Student: The target is a cupin domain-containing protein from Bacillales.

Target sequence: MLEESHDGQGFLRKVRAYQSNDFSTNIDFIDYIEVPPGVTIGHHQHANNEEIYFIVEGTGQMGIEDRVLTVESGNVIVNPVYGSHSLINTSQAVMKVFIFQVSK

Starting minibinder: NKALEEFRKRRKEDPELQKLKKEEAKAWEEVKKLVKEGKSKEEIEKAIKNFFDKHTDVLYRSGFMTKEDFKKLKEELDYIAETNVNWILSQ

Backbone model:
């Protein structure tokens, strides 16, 4: 399903594989996302939750607060509570990502 | 962390960044409008290129992009626009 990027810019494809009522724990969702070149995913967390990004395929850059990291296939990135972050697909291929959000 | 709080404050209070974000948002709304109206591939691609030009400026000013990646994305705007319009239209 084609969707606008969350707190970022561009169009991406998102599949919500699981949502909160699928769990007995405080997992809010598990999303699979395909990110075209140049597109970003952003998040400004105002709540007590963490987001975990699993890079299934591709390379890009991840801004976490005041840092920029290069990310690649197999990387798992934890975005802390109340933080801001941005994942940018700086490559020429579609990036594939799982995003897990967990609340306290 | 006091250093991190100062970084957040400087980004929030950066008037040039706020100006660039407004330009980016306007460009994004134009892309969405043209897609919704079913405009030609060429018209949408041109709007997408303009959007990614502004988007790259925002990312660089925000500190989310190295100077090398900034130059790379600026050089690749035609490729990025073509790839994204094809992506949008194939969905």
């Amino acid at each position: 399903m084609l969707e606008e990027s969350h707190d970022g810019q561009g169009f991406l494809r998102k599949v919500r594989a699981y949502q909160s009522n699928d769990f007995s724990t405080n997992i809010d969702f598990i999303d699979y996302i395909e990110v075209p070149p140049g597109v970003t995913i952003g998040h400004h967390q105002h709540a007590n939750n963490e987001e975990i990004y699993f890079i299934v395929e591709g390379t890009g850059q991840m801004g976490i607060e005041d840092r920029v990291l290069t990310v690649e296939s197999g990387n798992v990135i934890v975005n802390p509570v109340y933080g801001s972050h941005s994942l940018i697909n700086t490559s020429q291929a579609v990036m594939k990502v799982f995003i897990f959000q967990v609340s306290k | 962390n006091k250093a991190l709080e100062e970084f957040r404050k400087r980004r929030k209070e950066d008037p040039e960044l706020q100006k660039l974000k407004k330009e980016e948002a306007k460009a994004w709304e134009e892309v969405k409008k043209l897609v919704k109206e079913g405009k030609s591939k060429e018209e949408i691609e041109k709007a997408i290129k303009n959007f990614f030009d502004k988007h790259t400026d925002v990312l660089y000013r925000s500190g989310f992009m190295t100077k090398e990646d900034f130059k790379k994305l600026k050089e690749e705007l035609d490729y990025i626009a073509e790839t994204n319009v094809n992506w949008i239209l194939s969905q």

All structures and outcomes here are computed predictions, unverified by experiment.

How does the binder fare with p.Phe7Leu/p.Arg10Lys/p.Glu24Ala?

Tutor: It roughly ties with the start, which remains the parent. In helix 1, leucine rests against target Glu65 and Asp66 as phenylalanine does, and neither side chain at position 10 steadily touches the target. Ala24, in helix 2, gives up contact with target Gln9.

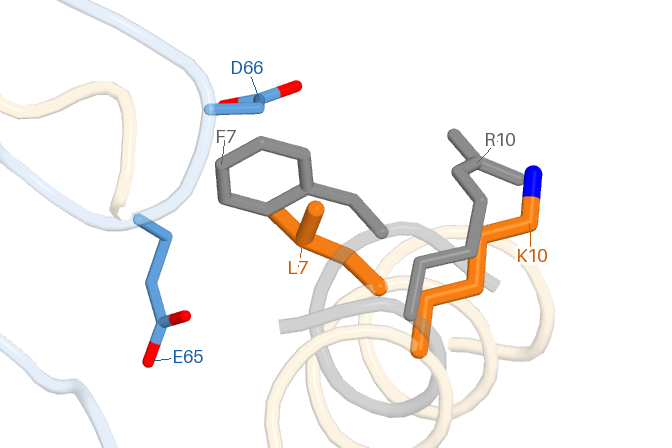
Mutations p.Phe7Leu/p.Arg10Lys with target Glu65 and Asp66; old side chains are gray, new ones orange and target residues blue. Only one of the repeated predictions is pictured each time, with dashes for its possible hydrogen bonds; the discussion ignores those that don't recur across predictions.

Student: What about p.Phe51Met?

Tutor: It is expected to make little difference, so the parent stays. In helix 3, the ring meets target Gln9 and Gly10, while methionine reaches only Gln9. Another large nonpolar side chain seems an adequate substitute.

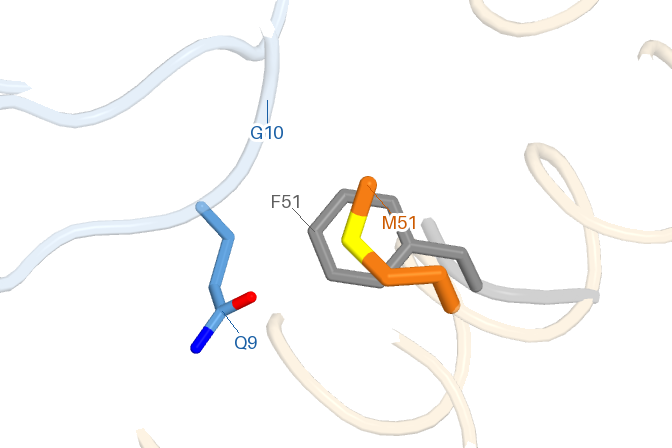
Mutation p.Phe51Met with target Gln9 and Gly10.

Student: And p.Gly63Leu?

Tutor: It is far inferior by the score. This loop glycine only grazes target Val68, yet the mutant cannot be placed reliably. The loop may need glycine's small size or unusual backbone angles.

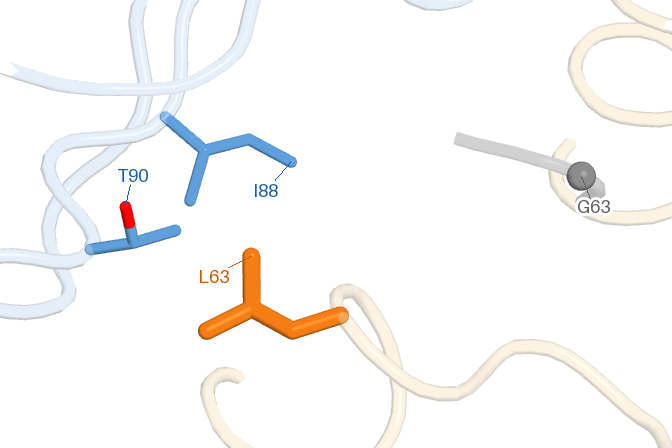
Mutation p.Gly63Leu overlaid on the parent's pose, with target Ile88 and Thr90.

Student: What does p.Glu24Lys do?

Tutor: It outperforms the parent in silico and replaces it. Glutamate lies against target Gln9, whereas lysine hydrogen-bonds to the backbone of target Asp7. Its longer reach and ability to donate a hydrogen bond may explain the gain.

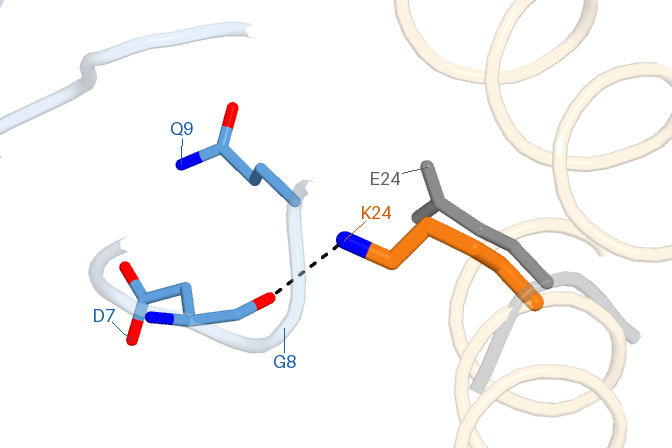
Mutation p.Glu24Lys with target Asp7, Gly8 and Gln9.

Student: How about p.Lys24Thr/p.Phe52Ala/p.Trp87Phe?

Tutor: That combination is expected to hurt. Thr24 loses the bond to target Asp7, and Ala52, in helix 3, no longer covers target Gly38 and Val39. Phe87, in helix 4, retains tryptophan's partners, including target Arg13 and Pro36, so the other mutations look likelier causes.

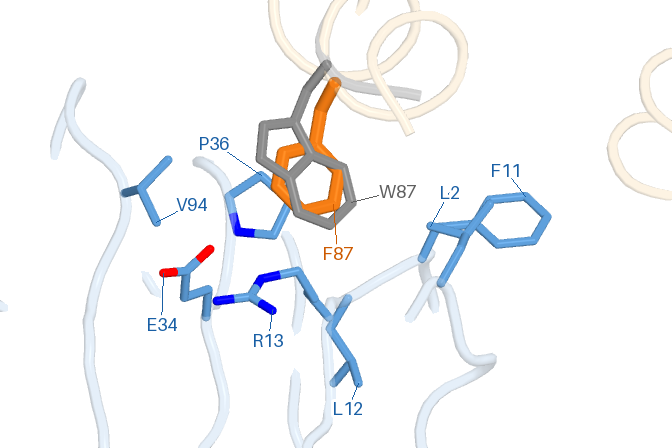
Mutation p.Trp87Phe with target residues including Leu2, Leu12, Arg13 and Pro36.

Student: And p.Leu4Phe/p.Phe52Val?

Tutor: This mutant underperforms in silico. Position 4, in helix 1, touches target Glu65 either way, but Val52 loses target Gly38 and Val39. Being nonpolar is probably not enough without the ring's reach.

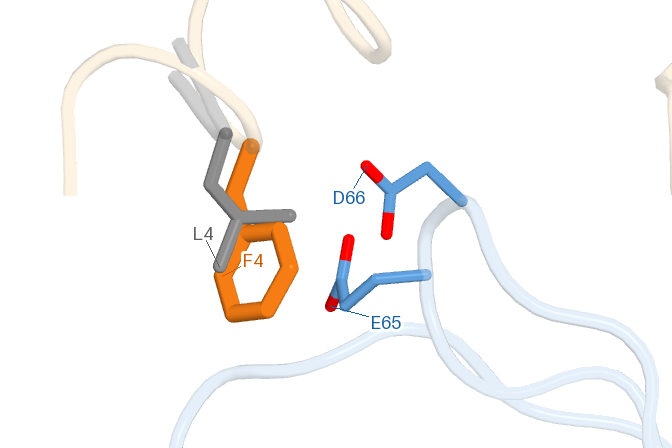
Mutation p.Leu4Phe with target Glu65 and Asp66.

Student: What happens with p.Phe7Lys/p.Trp28Lys/p.Lys32Asn?

Tutor: It is expected to hurt greatly, and no dependable pose emerges. In the parent, Phe7 meets target Glu65 and Asp66. In helix 2, Trp28 covers target Gly8, Gly10 and Phe11, and Lys32 forms a salt bridge with target Glu4. Removing both rings and a charge pair may be too much, though their effects cannot be separated.

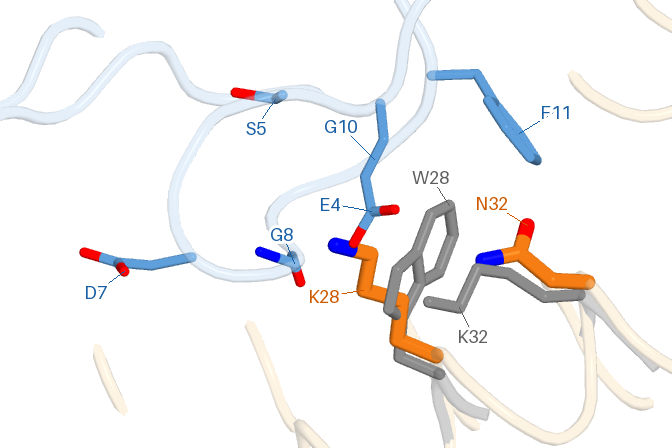
Mutations p.Trp28Lys/p.Lys32Asn overlaid on the parent's pose, with target residues including Glu4, Gly10 and Phe11.

Student: What about p.Phe7Leu/p.Tyr79Phe/p.Thr83Phe?

Tutor: It is superior by the score and becomes the parent. In helix 4, Thr83 touches only target Pro37, while Phe83 also reaches Pro36 and Val94, a nonpolar patch suited to a ring. Phe79 gives up tyrosine's hydrogen bond to the target Gln92 backbone, but stays against that residue and adds Pro37. Leu7 retains target Asp66. Broader nonpolar packing plausibly drives the gain, though no mutation is isolated.

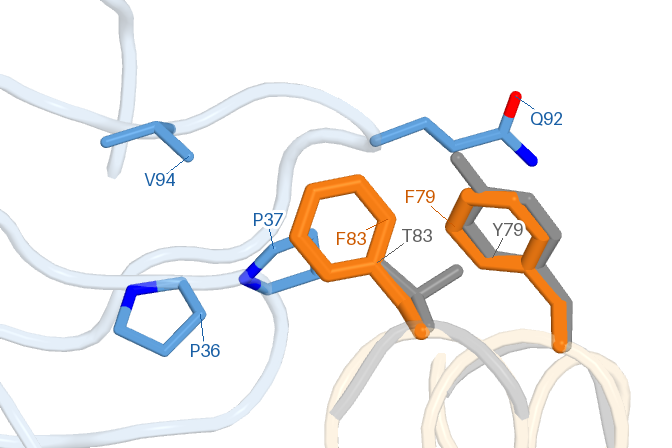
Mutations p.Tyr79Phe/p.Thr83Phe with target Pro36, Pro37, Gln92 and Val94.

Student: How does p.Trp28Tyr/p.Phe52Gln/p.Asp69Glu compare?

Tutor: By the score, it is inferior. Tyr28 keeps target Gly10 and Phe11 but loses Glu4 and Gly8, and Gln52 loses target Val39. In helix 4, Glu69 touches target Gln61 without aspartate's hydrogen bond. New bonds from binder Thr66 to that glutamine apparently do not compensate.

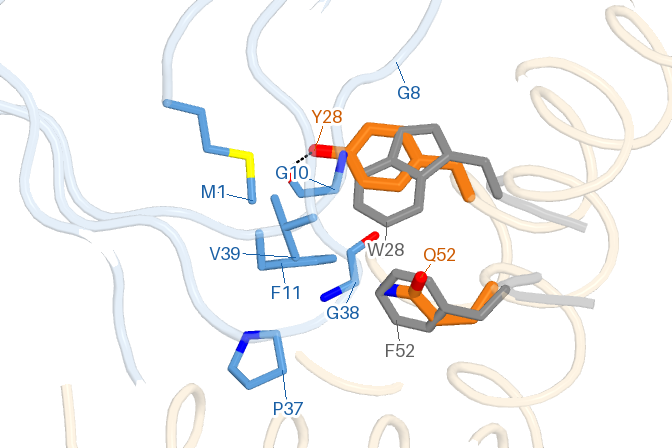
Mutations p.Trp28Tyr/p.Phe52Gln with target residues including Gly10, Phe11, Gly38 and Val39.

Student: And p.Lys24Glu/p.Lys32Thr?

Tutor: This pair is expected to help and is carried forward. Lys24 only skims the target in this parent, whereas the restored glutamate hydrogen-bonds to target His6. Thr32 drops the salt bridge to target Glu4, while binder Ile48, Phe51 and Phe52 gather around target Phe11. The target's loop may settle differently, which could explain why the preferred residue at position 24 seems to depend on context.

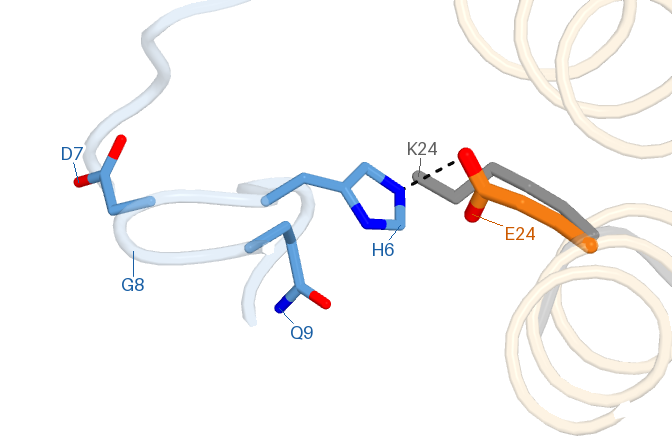
Mutation p.Lys24Glu with target His6, Asp7, Gly8 and Gln9.

Student: What does p.Asp69His/p.Asn84Leu do?

Tutor: It underperforms badly in silico, and its placement is uncertain. The parent's Asp69 sits against target Gln61 and Thr90. Asn84, also in helix 4, touches target Phe11 and Pro36 and hydrogen-bonds to the Pro37 backbone. Leucine's side chain cannot make that bond, though histidine's bulk may also matter.

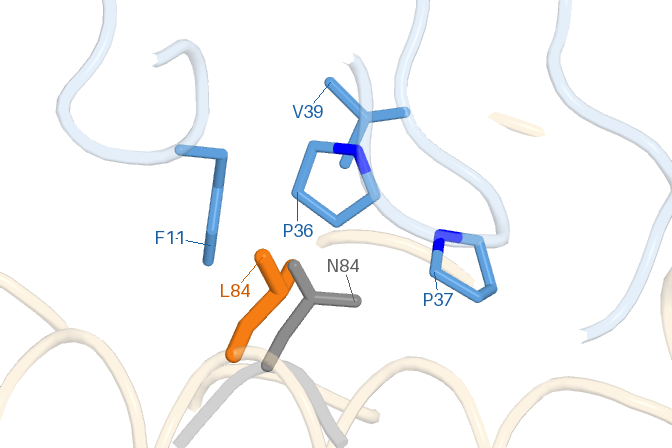
Mutation p.Asn84Leu overlaid on the parent's pose, with target Phe11, Pro36, Pro37 and Val39.

Student: How about p.Glu76Leu/p.Phe79Asn?

Tutor: It is far inferior by the score. In helix 4, Leu76 leans on target Gln92, which glutamate only brushes. Asn79 hydrogen-bonds to that same residue but loses the ring's contact with target Pro37. The binder shifts, and its Ile48, Phe51 and Phe52 leave target Phe11, probably outweighing the new contacts.

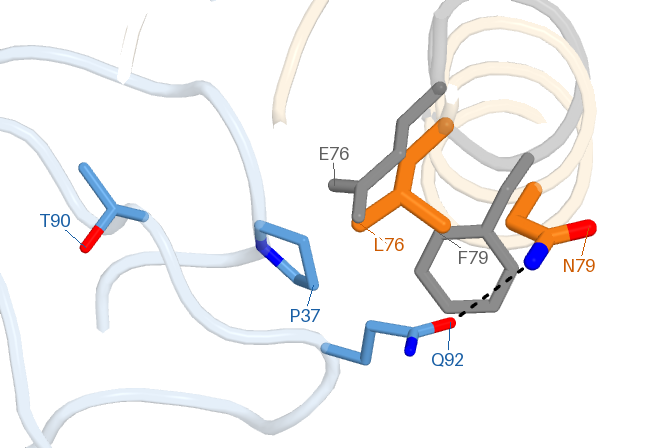
Mutations p.Glu76Leu/p.Phe79Asn with target Pro37, Thr90 and Gln92.

Student: And p.Phe52Tyr/p.Asp69Leu?

Tutor: Together they are expected to hurt severely. Tyr52 keeps target Gly38 and Val39, but it and binder Ile48 and Phe51 all lose target Phe11. Leu69 still meets target Gln61 and Thr90. The added hydroxyl may disturb the nonpolar cluster, or leucine may suit its polar neighbours poorly.

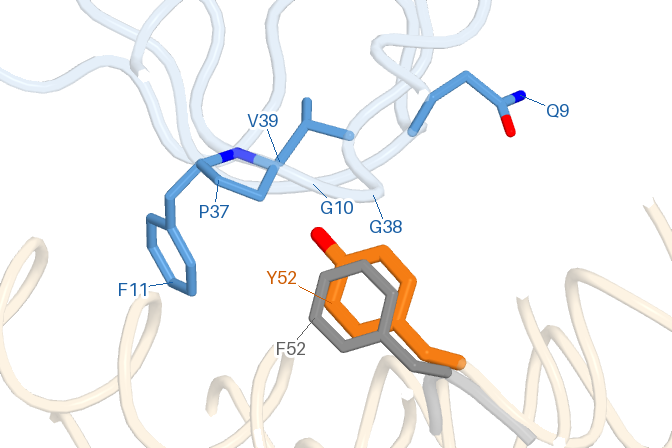
Mutation p.Phe52Tyr with target residues including Phe11, Gly38 and Val39.

Student: What happens with p.Leu4Ser/p.Phe51Arg/p.Phe79Glu?

Tutor: In silico, it underperforms by a wide margin. Ser4 trades packing against target Glu65 for hydrogen bonds to it and the target Tyr82 backbone. Arg51 leaves target His6 and Phe11 to bond with Gln9, and Glu79 loses target Pro37. The added polar contacts seem a poor exchange for the rings.

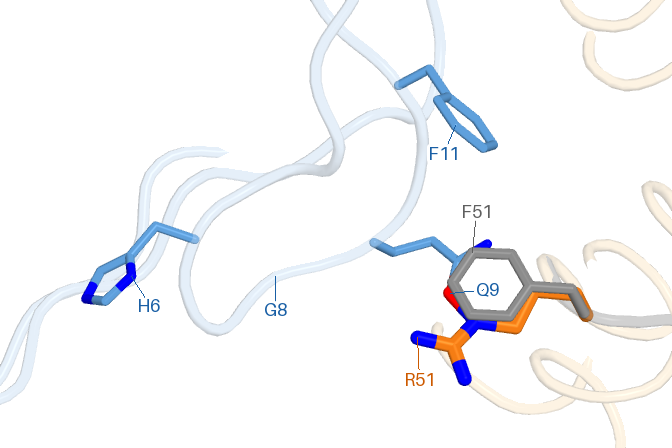
Mutation p.Phe51Arg with target His6, Gly8, Gln9 and Phe11.

Student: What about p.Phe79Arg alone?

Tutor: It is expected to hurt greatly. Phenylalanine lies against target Pro37 and Gln92, while arginine finds no lasting partner. This isolates position 79 and suggests that a flexible, charged chain cannot replace a ring there.

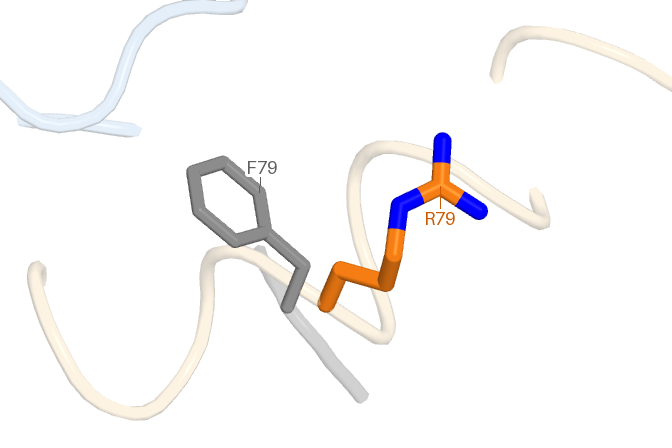
Mutation p.Phe79Arg, with the parent binder overlaid on the mutant's pose.

Student: And p.Gly63Ile/p.Phe83Val?

Tutor: This mutant is far inferior by the score and has no trustworthy pose. Valine is probably too short to span target Pro36, Pro37 and Val94 as Phe83 does. However, replacing the loop glycine near target Val68 could suffice, as it does with leucine.

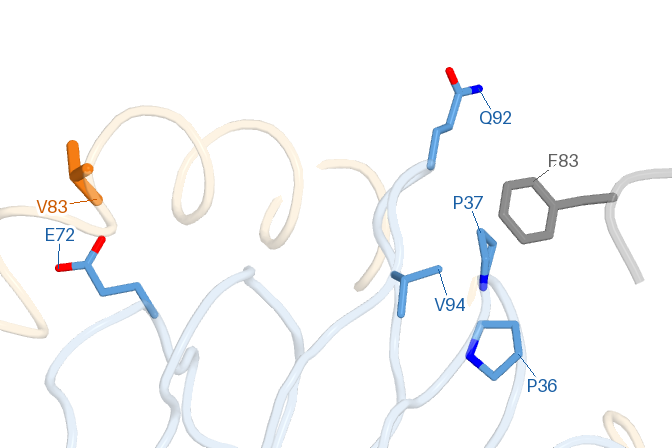
Mutation p.Phe83Val overlaid on the parent's pose, with target residues including Pro36, Pro37 and Val94.

Student: Which design ranks highest overall?

Tutor: The one carrying p.Phe7Leu/p.Lys32Thr/p.Tyr79Phe/p.Thr83Phe, with position 24 back at glutamate. It far outperforms the start in silico, and its interface is confidently predicted.

Its sequence: NKALEELRKRRKEDPELQKLKKEEAKAWEEVTKLVKEGKSKEEIEKAIKNFFDKHTDVLYRSGFMTKEDFKKLKEELDFIAEFNVNWILSQ

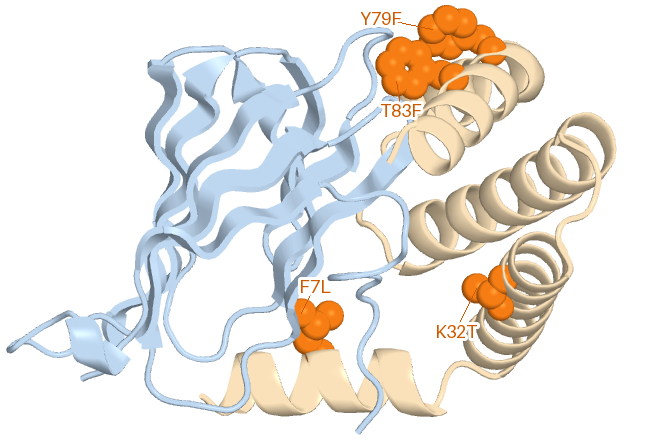
The whole final complex, with the target pale blue, the binder pale orange and side chains differing from the start as orange spheres.

Student: What does this target want from a binder?

Tutor: The predictions favor covering two nonpolar patches. Binder Phe79, Phe83 and Trp87 put rings on the surface formed by target Pro36, Pro37 and Val94. Binder Trp28, Ile48, Phe51 and Phe52 surround target Phe11, with methionine tolerated at position 51 in the starting design.

They also favor keeping binder Gly63 in the loop, Asn84 for its bond to the target backbone, and Asp69 beside target Gln61, although the last two change only in combinations. Binder position 7 accepts leucine or phenylalanine, and position 24 suits either charge, depending on context.

They disfavor bulk at position 63 and charged or small polar residues at 79. Combined mutations also argue against shrinking Phe52, making it more polar, or putting positive charges at 28 and 51.